Nanobody mutations against a DUF427 domain-containing protein

The target was a DUF427 domain-containing protein from Aurantimonadaceae, possibly a single domain of it. The binder was a 126-residue nanobody (VHH), numbered sequentially along its chain rather than by an antibody scheme.

Target sequence: MSLPSDLTFKTEAQSEPVIIRRHDAVIAATKAAVLVHAGEVPVYYVPRADVYEEHLVETEAGPAPIGTGRARFWSVTASGGGVEKAVWMLEDPTGDLESLTGHFGFDPDPFNITVG

Starting nanobody: QVQLVESGGGPVEAGGSLRLSCAASGRISDNLKMAWFRQAPGKEREFLSVLYRNSGYTSIADSVKGRFTMSRDPAKITVYLQMNGLKPEDTAVYYCAATRSPILFGYDSESAWDDWGQGTQVTVSS

In silico complex, binder last:
């Protein structure tokens, strides 16, 4: 199944430092983020090595938030309140999304994301 | 699971306005996303609007942009659909939907949504 009409995937390397926080906890800190545009809300993807996984608990896999495949999902357990299924990794990204292999994607809603 | 109850539907004259409400209860979280759909007789469900609960981000379908507005009450897990300039073709059952999945696109598909209300009827007379 194709994406909604008029949506395209654009991946873009983010050369500025990116820090992703849940409340006061740093979940990810990277100089190698990839920004994905799928509609109006941009999504950050971070190499696994730059993610503090002690804040993550893996949960049920399911349909990928982007593309047509599946993803593994994690909930965040940081102090100040957790959030379910807010972090994912695409299981077998293809095409324009291949560069996201080995990257965690972050739901833009529950996190504070700073760039620069 | 999230339980959803729509209200505020009813008969209205063409050109009039209605405000629909959708009250959510159950397993509520910061990343809850909510949407309005409608289904006219003999047609498939049509996406109208989505709202991200935490950020307040919203998107409105082109077919109703300028007439319909989605909003929320931050004190309660309630979303609204304000419908202005109503037309007979807006006659439909209006449904509220919710999910915690990180839907970044494809939210106009029924399959993207985990929980649905029973719907509220809007009937616009000419």
């Amino acid at each position: 199944m194709s994406l909604p009409s008029d949506l395209t995937f654009k991946t873009e390397a983010q050369s500025e430092p990116v820090i992703i926080r849940r409340h006061d906890a740093v979940i990810a800190a990277t100089k190698a983020a990839v920004l994905v545009h799928a509609g109006e809300v941009p999504v950050y993807y971070v190499p696994r090595a730059d993610v503090y996984e002690e804040h993550l608990v893996e949960t049920e896999a399911g349909p990928a938030p982007i593309g047509t495949g599946r993803a593994r999902f994690w909930s965040v357990t940081a102090s100040g309140g957790g959030v379910e299924k807010a972090v994912w990794m695409l299981e077998d990204p293809t095409g324009d999304l291949e560069s996201l292999t080995g990257h965690f994607g972050f739901d833009p809603d529950p996190f504070n994301i700073t760039v620069g | 699971q999230v339980q959803l109850v729509e209200s505020g539907g009813g008969p209205v004259e063409a050109g009039g306005s209605l405000r629909l409400s959708c009250a959510a209860s159950g397993r509520i979280s910061d990343n809850l996303k909510m949407a309005w759909f409608r289904q006219a007789p003999g047609k498939e469900r049509e996406f109208l609007s989505v709202l991200y609960r935490n950020s307040g981000y919203t998107s409105i379908a082109d077919s109703v942009k300028g007439r319909f507005t989605m909003s929320r009450d931050p004190a309660k897990i309630t979303v609204y659909l304000q419908m202005n300039g109503l037309k007979p073709e807006d006659t439909a059952v209006y449904y509220c939907a919710a999910t915690r999945s990180p839907i970044l696109f494809g939210y106009d598909s029924e399959s993207a949504w985990d929980d649905w209300g029973q719907g509220t009827q809007v009937t616009v007379s000419s």

The site on the target combined a nonpolar patch, including F9, V43, P65, I66 and W88, with charged residues nearby: R22, E84, D107 and D109. The starting nanobody placed CDR3 on the patch, CDR2 against target V41 and D109, and CDR1 among the charges.

All structures and binding effects here were computed, and none was measured. Each design was compared with the parent, meaning the best design up to that point. Mutations always refer to the nanobody.

1. Y52W+D108W increased predicted affinity. In CDR2, Y52 had rested on target D109, and the larger W52 also reached V41. In CDR3, D108 had only grazed target P4, whereas W108 packed against both L3 and P4. The pose shifted, and binder L104 and F105 gained backbone hydrogen bonds to target P65 while giving up some packing. Both tryptophans plausibly helped by covering nonpolar surface. This design became the parent.

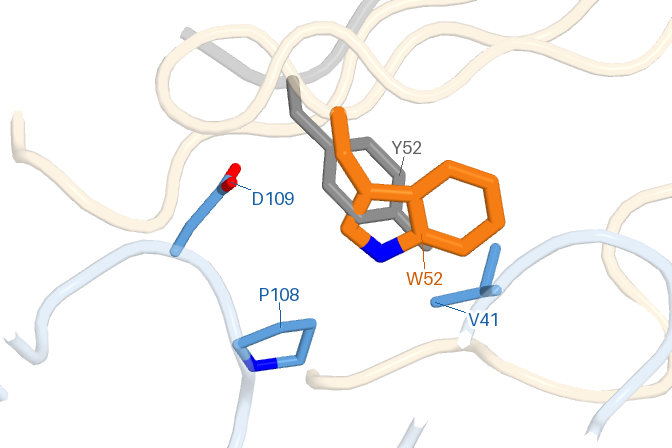
Y52W near target V41, P108 and D109, with the old side chain in gray, the new one in orange and target residues in blue. These views use one predicted model apiece and draw its polar contacts as dashes; the discussion ignores those that don't recur across predictions.

2. With N31R+N54F, predicted affinity fell sharply, and the complex could not be modelled reliably. In the parent, N31 in CDR1 lay against target V83 and P110 and hydrogen-bonded to the E84 backbone, while N54 in CDR2 hydrogen-bonded to target D109. Either bulky replacement may have crowded a close polar fit.

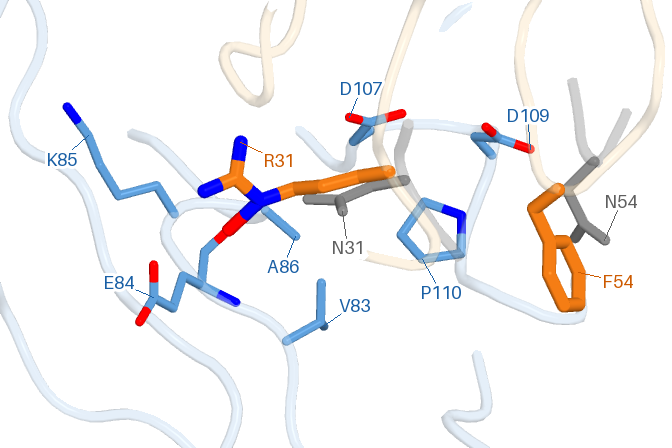
N31R and N54F with target V83, E84, D109 and P110.

3. R53K+N54L+P102F gave a predicted loss. Binder position 53 lost its backbone hydrogen bond to target D109, and L54 kept only one made through its own backbone. In CDR3, P102 had sat against target P65, F73, W88 and D107; F102 traded P65 and F73 for V43 and P108. The compact proline may have fitted better, although the CDR2 mutations could also explain the result.

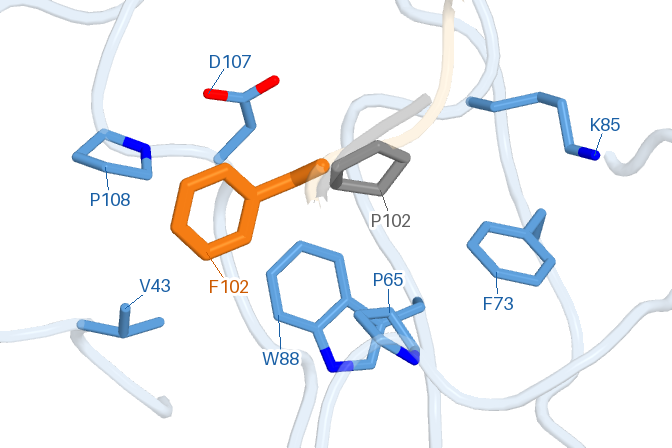
P102F among target V43, P65, F73, W88, D107 and P108.

4. Predicted affinity rose with N54K+F105A. K54 kept the packing and backbone hydrogen bond to target D109 and placed a positive charge near that acid, though no salt bridge appeared. In CDR3, A105 retained target F9 and the backbone bond to P65 but gave up L7 and I66. Contacts shrank, so they did not explain the gain. Both mutations were carried forward.

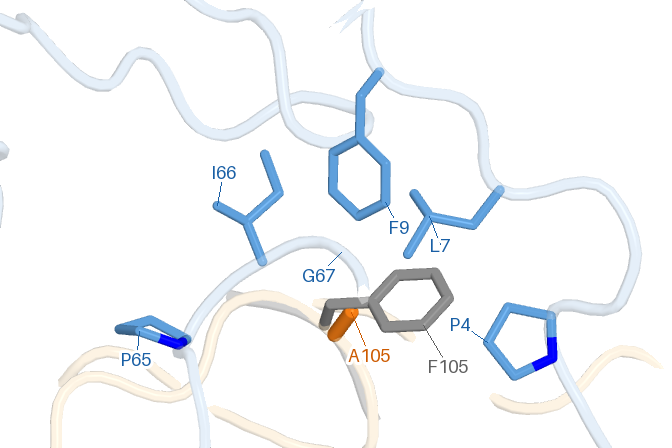
F105A beside target L7, F9, P65 and I66.

5. R27K+L32M+Y107K decreased predicted affinity. R27 in CDR1 had formed a salt bridge with target E84, which K27 did not maintain, and M32, like L32, hardly touched the target. The formerly peripheral CDR3 position 107 now reached target P65 and the G67 backbone, but binder A105 lost its hydrogen bond to P65. The broken bridge and backbone bond probably outweighed the new contacts.

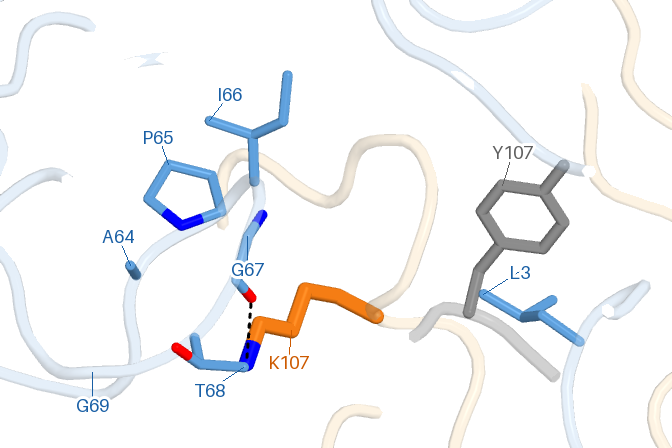
Y107K near target P65, I66 and G67.

6. Y57F+S101H produced a large predicted loss. The CDR2 ring at 57 moved from target V41 and P42 to E40 and V41. In CDR3, H101 packed on target K85, which serine had only brushed. Binder K54 also ended up close to target R22. That pairing of positive charges may have been costly, but the contacts hardly accounted for so large a drop.

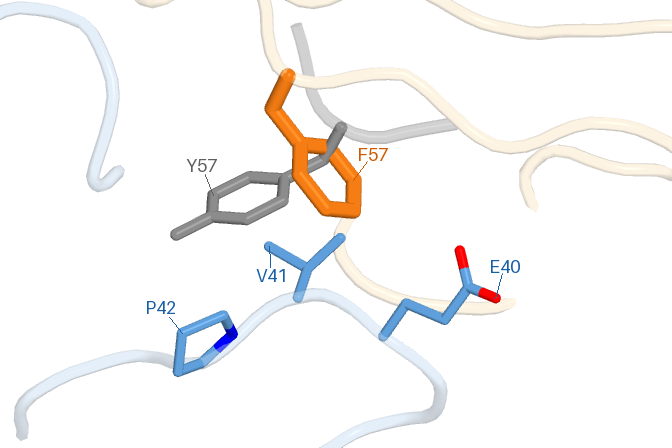
Y57F against target E40, V41 and P42.

7. For D30Q+W108M, predicted affinity decreased steeply and no dependable pose emerged. D30 in CDR1 had paired with target R22 and touched P110, while W108 had covered target L3, P4 and L7. Glutamine removed the charge, and methionine replaced a broad ring with a flexible chain that probably covered less of the target's N-terminal segment.

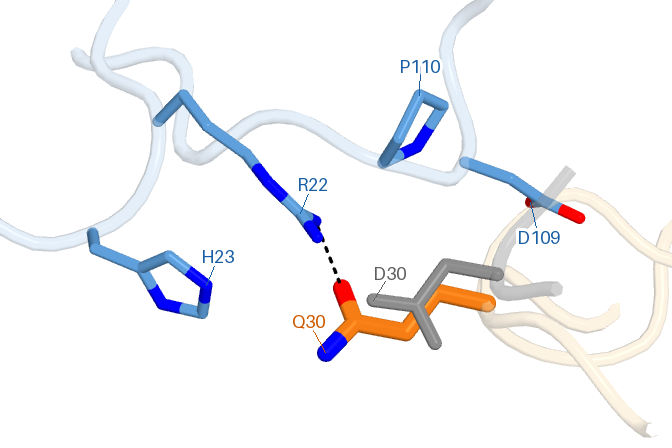
D30Q near target R22 and P110.

8. D30A+R53Q+L104F brought a large predicted gain. L104 had packed on target V43, P65 and W88; F104 kept these and extended to A38, V41 and I66, apparently filling the nonpolar patch more completely. A30 gave up the salt bridge to target R22 but still touched P110, and Q53 kept the backbone bond to D109. Binder K33 gained a salt bridge to target D109 and K54 a hydrogen bond to the target F111 backbone, while S55 lost its bonds to D109. The ring offered an attractive explanation, but it was not tested alone. This design became the parent.

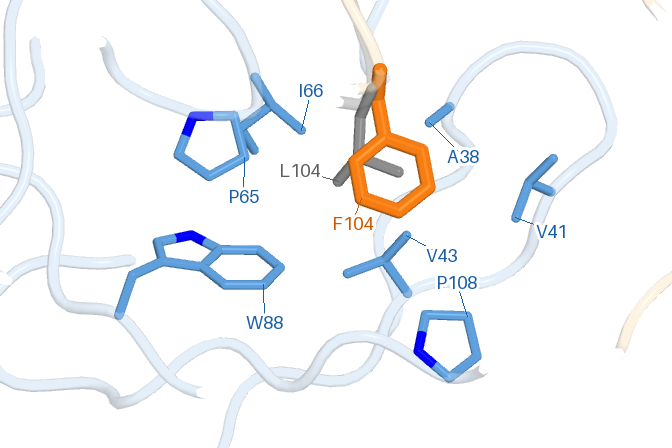
L104F surrounded by target A38, V41, V43, P65, I66 and W88.

9. I28T+A105F left predicted affinity essentially unchanged. CDR1 position 28 made no lasting contact with either side chain. Restoring F105 added packing on target L7, I66, G67 and T68 and preserved the backbone bond to P65. The extra contact brought no evident benefit, suggesting that side-chain size mattered little here, and the parent was retained.

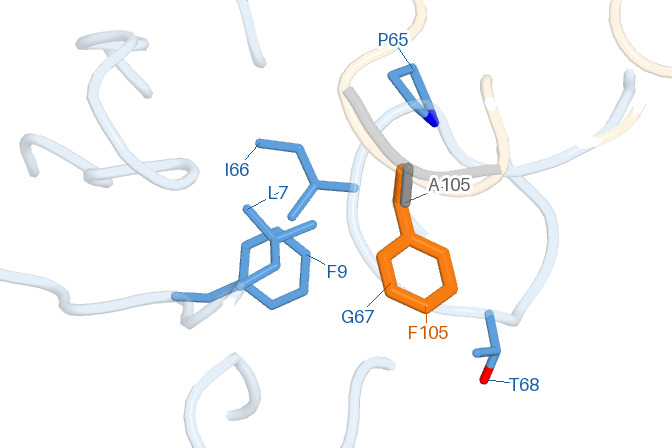
A105F beside target L7, F9, I66, G67 and T68.

10. A large predicted loss followed N31R+Y57W+I103T, which yielded no trustworthy complex. Y57 had packed on target E40 and V41, and I103 in CDR3 had only skimmed target P65. N31R had also been part of the loss in design 2, hinting that arginine was too long for the spot between target V83 and P110, though other mutations accompanied it both times.

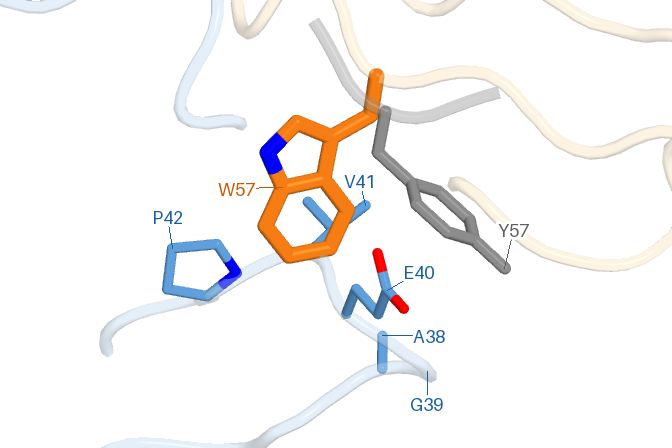
Y57W, laid onto the parent's pose, near target E40, V41 and P42.

11. I103M+Y107V lowered predicted affinity greatly, leaving the binding mode uncertain. In the parent, I103 made only glancing contact with target P65, and Y107 had no stable partner on the target. Direct contacts therefore did not explain the loss; these residues may have supported the shape of CDR3.

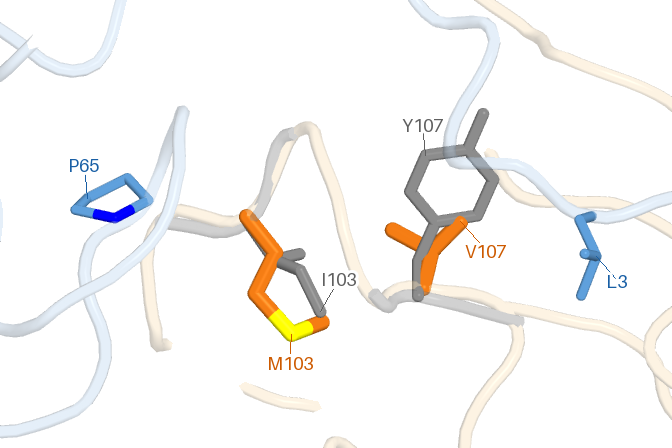
Y107V and I103M with target L3 and P65.

12. Predicted affinity fell steeply with W52H+S55L. W52 had packed on target V41, whereas the smaller, more polar H52 only grazed D109. In CDR2, L55 went beyond serine's light contact to pack on target V41 and P108. The pose shifted, however, and binder K54 lost its backbone bond to target D109. Leucine apparently could not substitute for the tryptophan's packing.

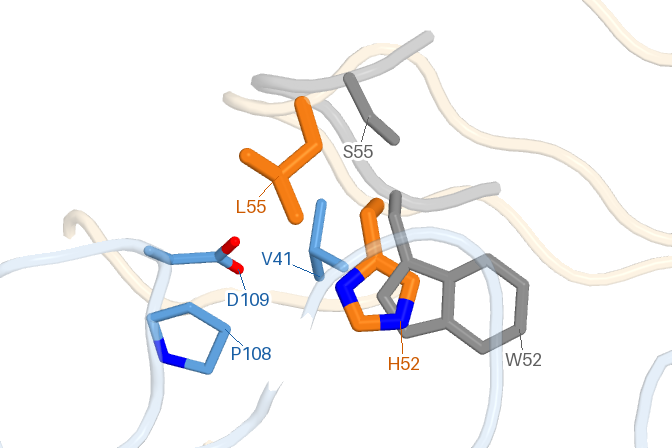
S55L and W52H near target V41, P108 and D109, with the old binder laid onto the new pose.

13. A30D+W52F caused a large decrease in predicted affinity. D30 restored the salt bridge to target R22, and F52 still touched V41. Yet binder F104 lost its packing on target A38 and I66, and binder K54 came off target P108. Either mutation may have altered how CDR3 was seated, and the recovered bridge did not compensate.

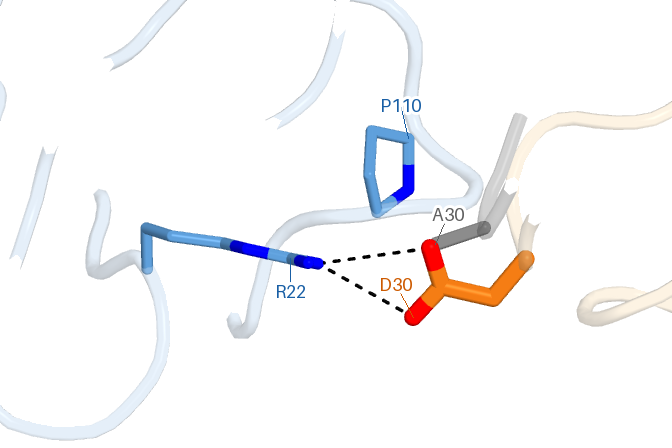
A30D with target R22 and P110.

14. W52L+F104Y led to a heavy predicted loss, with no credible pose. Leucine removed the aromatic ring that had rested on target V41. Tyrosine added a hydroxyl to the ring that had lain among target A38, V43, I66 and W88, where a buried polar group could lack a partner. Either change could have been responsible.

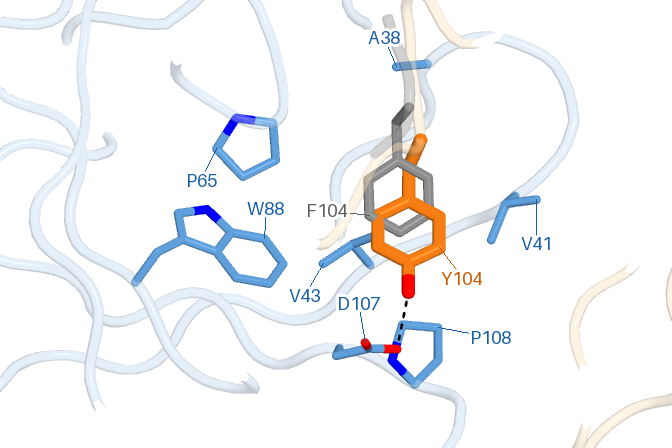
F104Y among target A38, V41, V43, P65 and W88.

15. With S101G+P102D, predicted affinity dropped sharply and the nanobody could not be placed with confidence. S101 had hydrogen-bonded to target K85, and P102 had nestled against target P65, F73, K85, W88 and D107. The mutations probably loosened CDR3, and aspartate would have put a negative charge beside aromatic rings and the acidic target D107.

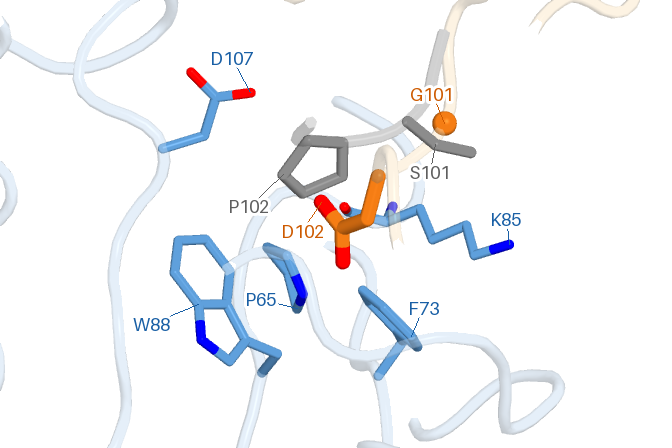
P102D and S101G, laid onto the parent's pose, with target P65, F73, K85, W88 and D107.

16. K33N+Y107N decreased predicted affinity greatly and gave no reliable structure. K33 in CDR1 had bridged target D107 and D109, which a shorter, neutral asparagine could not do. That was a plausible cause, although binder Y107, despite lacking steady target contact, had also been replaced in the losses of designs 5 and 11.

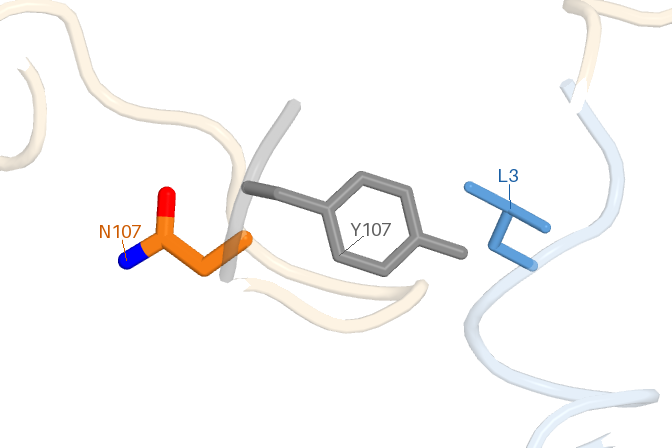
Y107N, laid onto the parent's pose, with target L3.

17. A30Y+S59W+I103L resulted in a large predicted loss and an unresolved pose. A30 had rested on target P110, where tyrosine may have been too bulky. S59 in CDR2 had no consistent target contact, and I103 only brushed target P65, so the contacts said little about those two mutations.

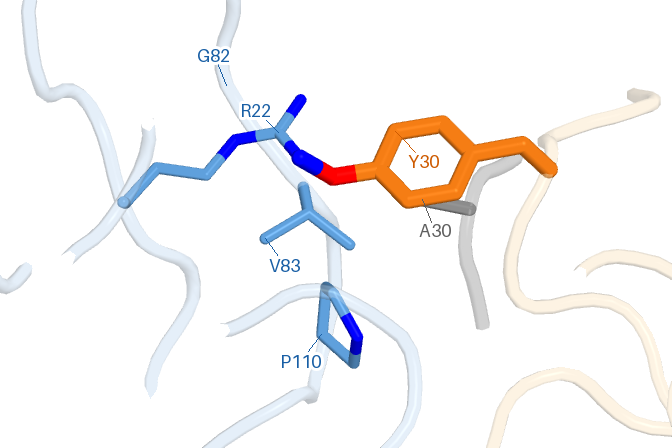
A30Y near target R22, G82, V83 and P110.

Design 8 was the best overall, with a confidently modelled interface and a large predicted gain over the start. It carried D30A+Y52W+R53Q+N54K+L104F+F105A+D108W.

Final nanobody: QVQLVESGGGPVEAGGSLRLSCAASGRISANLKMAWFRQAPGKEREFLSVLWQKSGYTSIADSVKGRFTMSRDPAKITVYLQMNGLKPEDTAVYYCAATRSPIFAGYWSESAWDDWGQGTQVTVSS

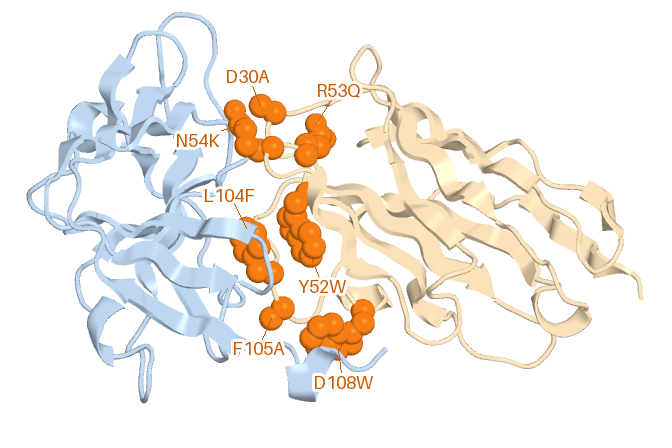
The final complex, with the target in pale blue, the binder in pale orange and side chains that differ from the start as orange spheres.

Because mutations always came in groups, preferences at single positions remained inferences. The predictions favored a nonpolar core: binder P102 against target F73 and W88, F104 in the patch around target V43 and I66, and tryptophans at binder 52 and 108 over target V41 and L3/L7, respectively. Backbone hydrogen bonds joined binder 104 and 105 to target P65, and binder 53 and 54 to target D109. Either alanine or phenylalanine served at binder 105.

Around that core, the predictions favored positive side chains facing the target's acids, with binder K33 at D107 and D109, and binder R27 and R100 at E84. Small residues suited binder 30, 31 and 101, and the salt bridge to target R22 was dispensable. Changes to avoid, judging by the predicted losses, were shrinking either tryptophan, adding polarity at binder 102 or 104, and adding bulk at 30 or 31. Binder Y57, I103 and Y107 also seemed best left alone, since every design that replaced one had lower predicted affinity.